Antibody variants against a Methylobacterium STAS/SEC14 protein

The target is a STAS/SEC14 domain-containing protein from Methylobacterium, possibly just one domain of it. The antibody's site spans strands, loops and part of a helix, mixing charged side chains with leucines and alanines.

Target sequence: MTLSLQPVRIRTESSDEEGRLVLAEGILVAILVRLSSDHGAEAGCWFLEVGFGRLGSPRPAPFLDLAEALTWIAAQDVPSTG

Starting antibody Fv: VH: QVQLQESGPGLVKPSETLSLTCTVSGFSVSLSPWHWVRQAPGKGLEWLGVIWGNGTTKYNTPFTSRLTISVDTSKNQFSLKLSSVTAADTAVYYCARSDSQALDHWGQGTLVTVSS VL: EIVLTQSPDFQSVTPKEKVTITCRASQSVVEFLHWYQQKPDQSPKLLIKHGTTLESGIPSRFSGSGSGTDFTLTINSLEAEDAATYYCQQSNLYPRTFGQGTKLEIK

Predicted starting complex, target first:
């Protein structure tokens, strides 16, 4: 399964956050958000904001970087259902 | 502007511990991951490891038993200790910051020679 | 561990020519491939991040392309100051790894 990333900005209650759409061969499977400096010890980590299908629950702890997030997502074996 | 400066002894005896400090200015050490990279004379770049602001570390495989990277937030510094050095550890040692996984700021490097 | 193989190891180039340097990964690095320039006796300098994104302050004659396993750094009109060694580096897996380097010299 080939994953790709698309940069996005995510509107929050108080600020825009850096985010990434995660696509599996063109199909959106997850949305990741970078935790800002206002998040203290987890600043700069990536959080699974939305997971689709099997990724919807349970949510993992924030990832140290995007590459670790993608490795985890790929390991969940998230096929296109249909 | 973010600036990084390596400091430490330039000469270390075999079997002893190489100890370096990277002093960071213009940015909080707690807000990015920080890396050590080395380059033996005339050779390519070798990644040693990284520390995040929360203290989490990752080390290159050959170094897992010998390498310690630590952070001192009160001094805005991070450091490297490499134990049991040999001549193979002679290199220029760089500290660097990563942003979005790329190493966007580097120190000037410091040569460490391992010799009797 | 991911091995990055650069090509060529060395190239002597005439100013104003187009230069292409390749980096091949032993397995996919998605887009987590970065390019650095290192001049003699200097620290490396980031040129391109995530395969294609030009770092702020880097001249537009530099560009990057590719994803997955095959990446290319291009210098569209070489200038004398571009004589340096160029490294690719992946950040898809730990340990991070660098290519062996490509040395460019000016004729």
């Amino acid at each position: 399964m080939t994953l790709s990333l698309q940069p996005v900005r995510i509107r929050t209650e108080s600020s825009d956050e850096e985010g990434r759409l995660v696509l599996a061969e063109g199909i959106l499977v997850a949305i990741l958000v970078r935790l800002s400096s206002d998040h203290g010890a987890e600043a700069g980590c990536w959080f699974l904001e939305v997971g689709f299908g099997r990724l919807g629950s349970p949510r993992p702890a924030p990832f140290l970087d995007l590459a670790e997030a993608l490795t985890w997502i790929a390991a969940q074996d998230v096929p296109s259902t249909g | 502007q973010v600036q990084l400066q390596e400091s430490g002894p330039g000469l270390v005896k075999p079997s002893e511990t190489l100890s370096l400090t990277c002093t960071v200015s213009g940015f909080s050490v707690s807000l990015s991951p920080w890396h050590w990279v080395r380059q033996a004379p005339g050779k390519g770049l070798e990644w040693l490891g990284v520390i995040w602001g929360n203290g989490t570390t990752k080390y290159n495989t050959p170094f897992t038993s010998r390498l310690t990277i630590s952070v001192d937030t009160s001094k805005n510094q991070f450091s490297l200790k490499l134990s049991s050095v040999t001549a193979a550890d002679t290199a220029v040692y760089y500290c660097a910051r990563s942003d979005s996984q790329a190493l966007d700021h580097w120190g000037q490097g410091t040569l460490v020679t391992v010799s009797s | 561990e991911i091995v990055l193989t650069q090509s060529p190891d060395f190239q002597s180039v005439t100013p104003k020519e187009k230069v292409t340097i390749t980096c091949r990964a032993s397995q996919s690095v998605v887009e987590f491939l970065h390019w650095y320039q290192q001049k003699p006796d200097q620290s490396p300098k980031l040129l391109i991040k995530h395969g294609t994104t030009l770092e702020s302050g880097i001249p537009s004659r530099f560009s990057g392309s590719g994803s997955g396993t095959d990446f290319t750094l291009t210098i569209n009109s070489l200038e004398a100051e571009d004589a340096a060694t160029y490294y690719c580096q992946q950040s898809n897996l730990y340990p991070r790894t660098f290519g062996q380097g490509t040395k460019l010299e000016i004729k």

All structures and binding effects described here are computed, and none has been measured. HC and LC mark the antibody's heavy and light chains, each numbered sequentially. Every design is made from, and compared with, the baseline, meaning the best design so far.

What does HC S100D do in CDR-H3? It comes out ahead in the prediction and becomes the baseline. Serine only grazes target E18 and R34, whereas aspartate forms a salt bridge with target R20. That pairing apparently outweighs both the nearby negative charge of target E18 and the loss of a hydrogen bond from HC W52 to the target L64 backbone.

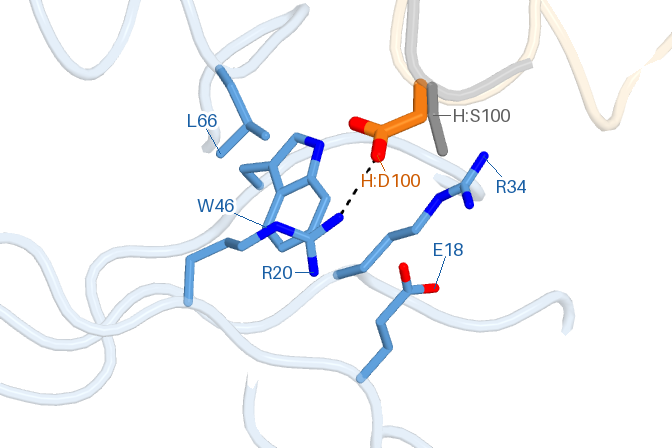
HC S100D is shown with target E18, R20 and R34, the old side chain in gray, the new in orange and the target in blue. Only one of the repeated predictions is pictured each time, with dashes for its possible hydrogen bonds; some don't hold up in repeat predictions, and the text doesn't count them.

How do HC L31F, HC D100L and LC F32T fare together? They are far inferior by the score, with no reliable pose. Leucine cannot keep the bridge to target R20, and threonine lacks the ring that lies against target L5, L66, A67 and L70. Either loss could matter, as could the larger side chain beside target S37.

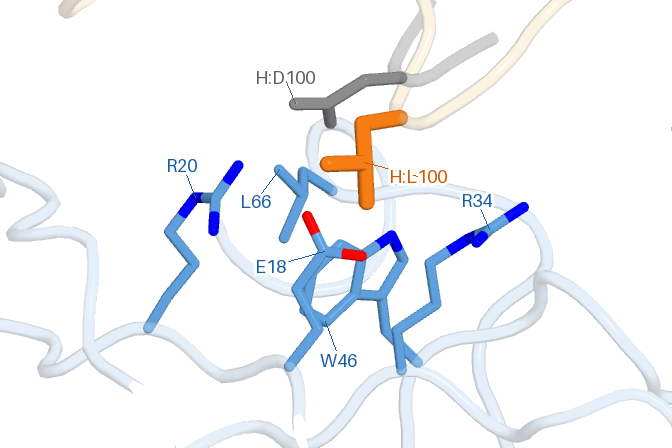
HC D100L is shown with target E18, R20 and R34.

What follows from HC N54Y in CDR-H2? The design comes out behind. Asparagine rests against target A41, and tyrosine reaches target G40 as well, so the contacts do not explain the decline.

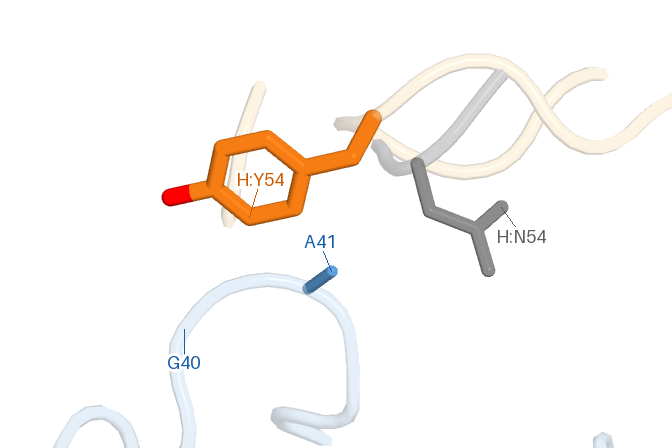
HC N54Y is shown with target G40 and A41.

Where does combining HC L31R, W52Y and Q101N lead? The result is inferior by the score. Arginine only skims target S37, while tyrosine keeps the contact with target L64 and adds a hydrogen bond to target D65. The shorter asparagine still meets D65 but loses glutamine's hydrogen bonds to the target backbone at L66 and A67, a plausible cost that this design does not isolate.

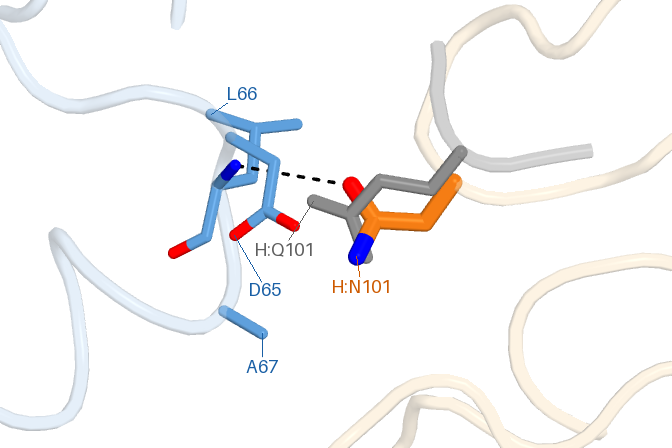
HC Q101N is shown with target D65, L66 and A67.

What about HC L31F and D100K with LC N92Q? The prediction puts this design far behind and gives no dependable pose. Lysine brings a positive charge where aspartate pairs with target R20, which suggests repulsion. The other replacements, beside target S37 and A67, may contribute.

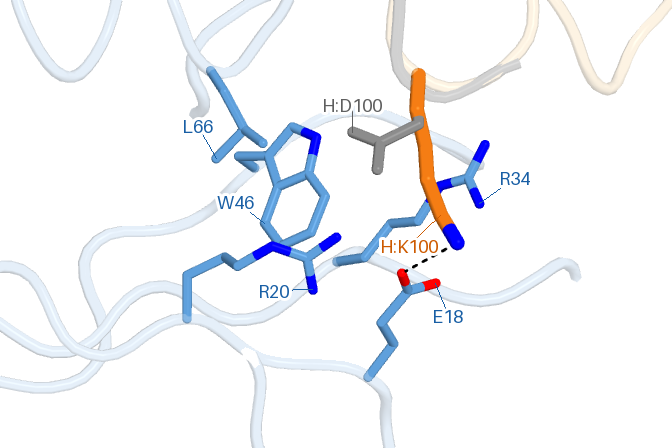
HC D100K is shown with target E18, R20 and R34.

How does a design with HC L31G, D99A and D100Y compare? It is far inferior by the score, and its placement is uncertain. It removes the CDR-H3 carboxylates that pair with target R34 and R20, along with the leucine against target S37, so the blame cannot be assigned to one replacement.

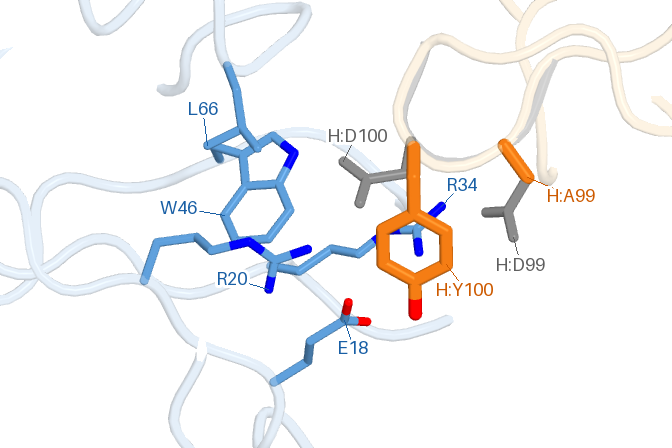
HC D100Y and D99A are overlaid on the baseline pose near target E18, R20 and R34.

What is the effect of LC E31R in CDR-L1? It comes out far behind, without a trustworthy pose. Glutamate only brushes target L5 in the baseline, too little to explain the result. The reversed charge might be unwelcome near target R20.

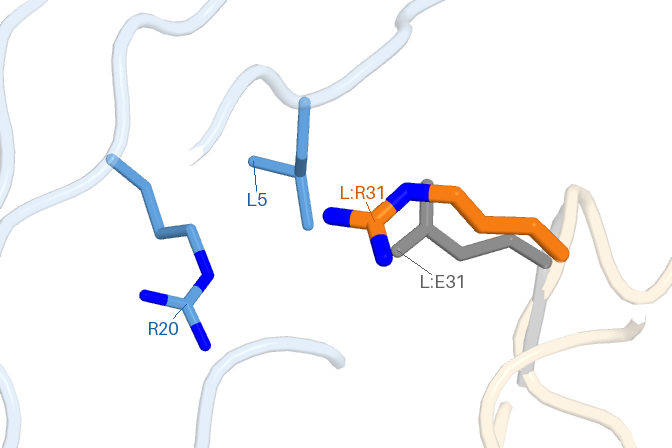
LC E31R is overlaid on the baseline pose near target L5 and R20.

How does LC H50V in CDR-L2 perform? By the score it is far inferior, and no clear pose emerges. Histidine has only marginal contact with target L66, which leaves the size of the drop unexplained.

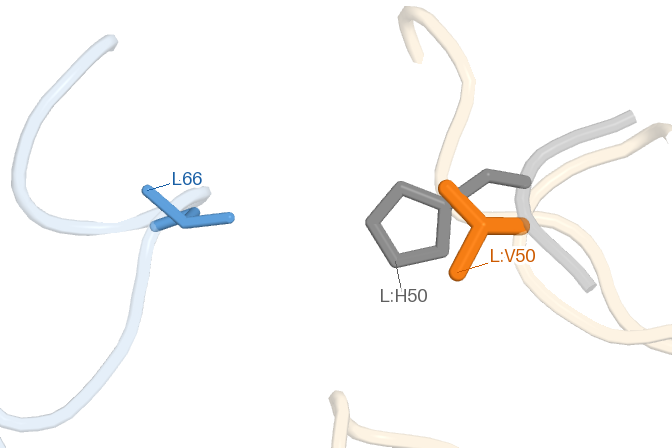
LC H50V is shown with target L66.

What happens with HC D99N? It falls behind in the prediction. The salt bridge with target R34 becomes a hydrogen bond. Because asparagine is about the size of aspartate but neutral, the charge itself seems to count.

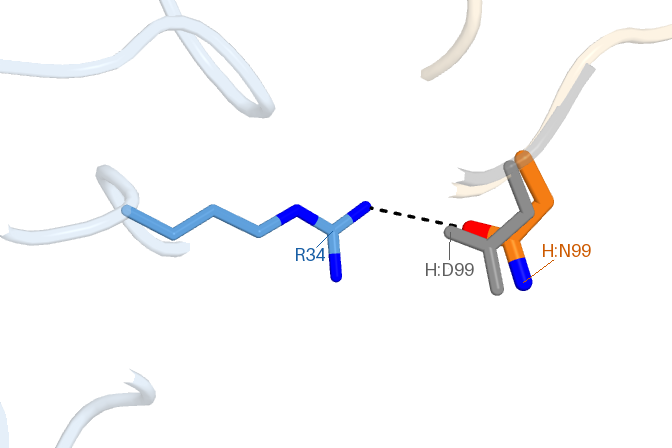
HC D99N is shown with target R34.

Where does HC W52N stand? It is far inferior by the score and cannot be placed with confidence. Tryptophan lies against target L64, and a small polar amide is probably a poor substitute for an aromatic face beside that leucine.

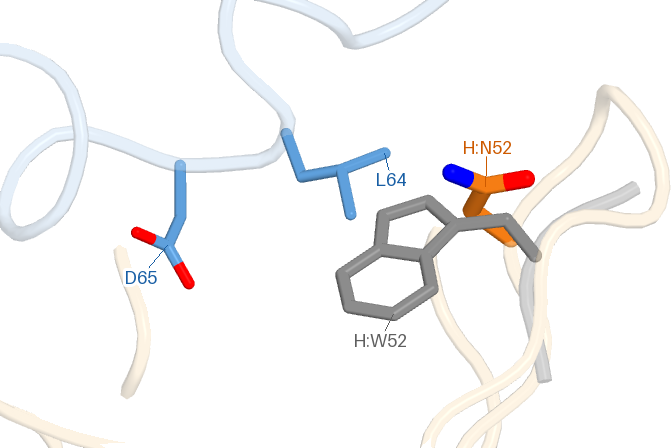
HC W52N is shown with target L64 and D65.

What does LC R96E do in CDR-L3? This design comes out behind. Arginine forms a salt bridge with target D65, while glutamate holds no lasting contact with the target. An acidic partner presumably calls for a positive side chain here.

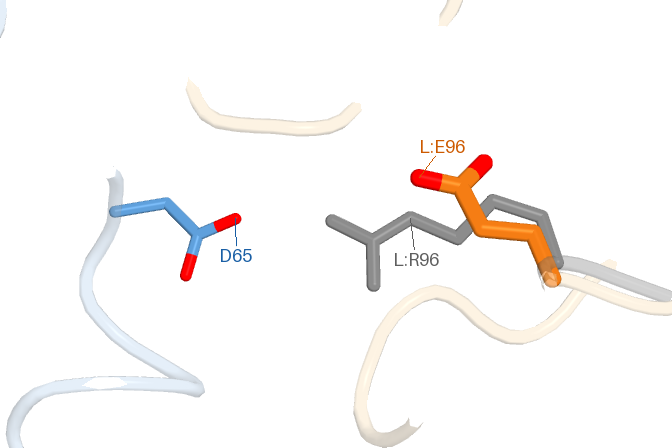
LC R96E is shown with target D65.

How do HC S30A, HC T56M and LC E31L work out? They land far behind in the prediction, with the pose unresolved. The original residues touch target G40, L64 and L5, respectively, only lightly, so the contacts offer no clear cause.

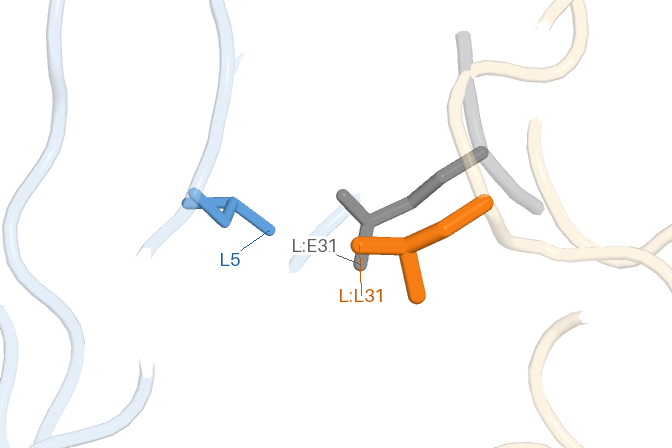
LC E31L is shown with target L5.

What comes of HC W52Y, D99E and Q101E? The combination is far inferior by the score. Tyrosine stays against target L64 and hydrogen-bonds to target D65, and HC E99 preserves the bridge to target R34. HC E101, however, loses the backbone bond to target A67 and sets a negative charge beside D65, making it a likely suspect.

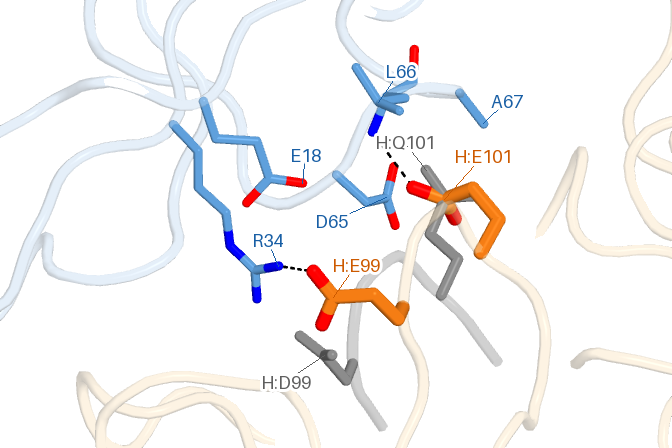
HC Q101E and D99E are shown with target R34, D65, L66 and A67.

How does HC G53P fare in CDR-H2? It is superior by the score and is carried forward alongside HC D100. Glycine has no persistent target contact, whereas proline sits against target A41 and may also stiffen the loop. HC W52 gains contact with target D65 and HC T56 settles against target L64, although LC Y94 loses its hydrogen bond to D65.

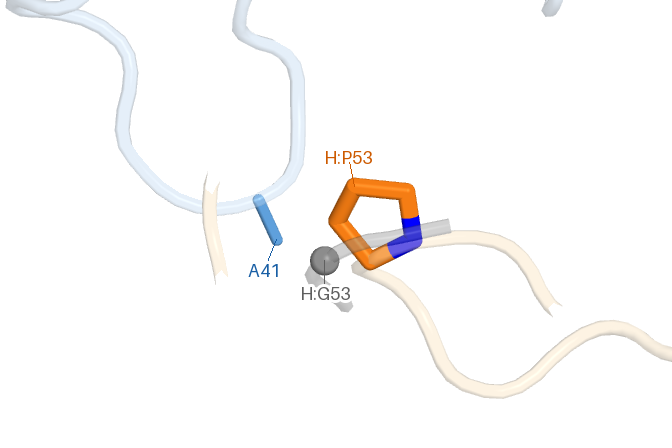
HC G53P is shown with target A41.

What do HC L31R, D100T and Q101E do together? They come out far behind. Arginine meets target S37 more closely than leucine does, but threonine gives up the bridge to target R20. Glutamate retains the backbone bonds to target L66 and A67 while placing like charge near target D65, so electrostatics may explain the loss.

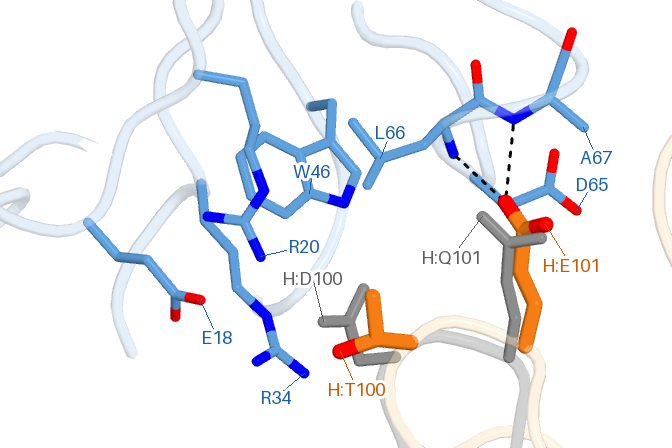
HC Q101E and D100T are shown with target R20, D65, L66 and A67.

Where does HC Q101H rank? It is about level by the score, and the baseline keeps glutamine. Histidine preserves the contact with target D65 and the backbone hydrogen bonds to target L66 and A67, which may be why it is tolerated. Its added packing against A67 brings no evident gain.

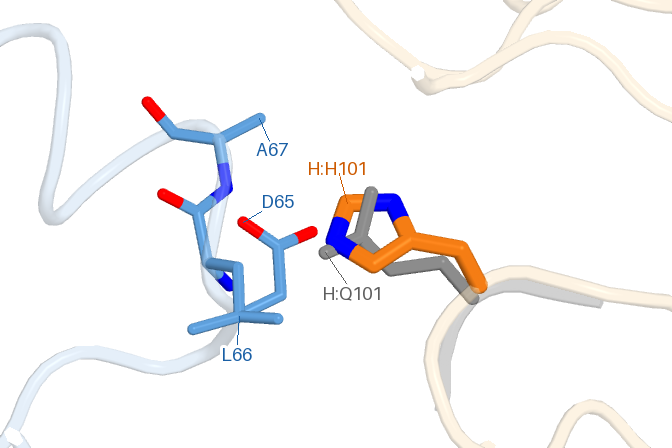
HC Q101H is shown with target D65, L66 and A67.

What results from HC W52Y and T56V with LC L93N? This design comes out ahead, and all three replacements enter the baseline. Tyrosine keeps tryptophan's contact with target L64 but not with target D65, valine touches L64 less than threonine does, and LC position 93 has no stable target contact before or after. The contacts do not account for the gain, and no single replacement can be credited.

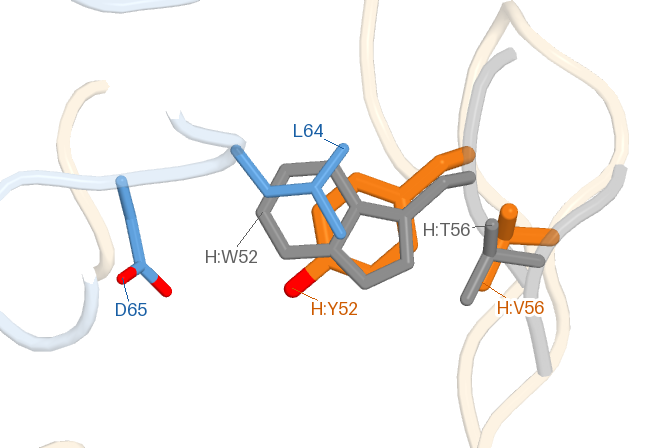
HC W52Y and T56V are shown with target L64 and D65.

What does HC Q101E do alone? It is far inferior by the score. Glutamate keeps the backbone bond to target L66, loses the one to target A67 and puts a carboxylate beside target D65. Repulsion from D65 is the likeliest reading, since that close approach appears in every design carrying this replacement.

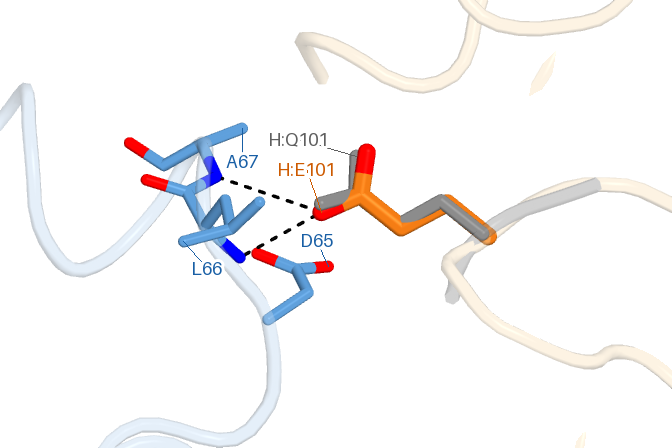
HC Q101E is shown with target D65, L66 and A67.

The best design overall carries HC W52Y, G53P, T56V and S100D with LC L93N. It comes out far ahead of the start, and its interface is predicted with confidence.

Final sequence: VH: QVQLQESGPGLVKPSETLSLTCTVSGFSVSLSPWHWVRQAPGKGLEWLGVIYPNGVTKYNTPFTSRLTISVDTSKNQFSLKLSSVTAADTAVYYCARSDDQALDHWGQGTLVTVSS VL: EIVLTQSPDFQSVTPKEKVTITCRASQSVVEFLHWYQQKPDQSPKLLIKHGTTLESGIPSRFSGSGSGTDFTLTINSLEAEDAATYYCQQSNNYPRTFGQGTKLEIK

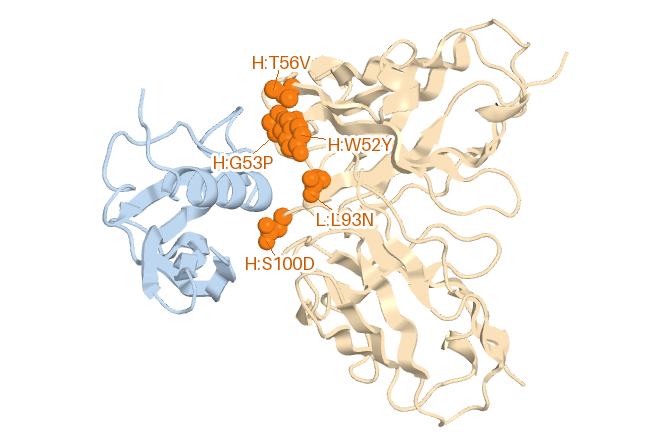
The final complex is shown with the target in pale blue, the antibody in pale orange and side chains that differ from the start as orange spheres.

The predictions favor a binder that complements the target's charges: aspartates at HC 99 and 100 for target R34 and R20, and arginine at LC 96 for target D65. At HC 101 they favor glutamine or histidine, which reach the backbone of target L66 and A67. Around these polar contacts, they prefer an aromatic ring at HC 52 against target L64 and proline at HC 53 against target A41. LC F32 covers the target's hydrophobic patch of L5, L66, A67 and L70, though its contribution is never tested alone.

The predictions argue against glutamate at HC 101 or LC 96, removing the CDR-H3 acids, asparagine at HC 52 and tyrosine at HC 54. They also favor keeping LC E31 and H50, where light contact with the target does not mean that a replacement is harmless.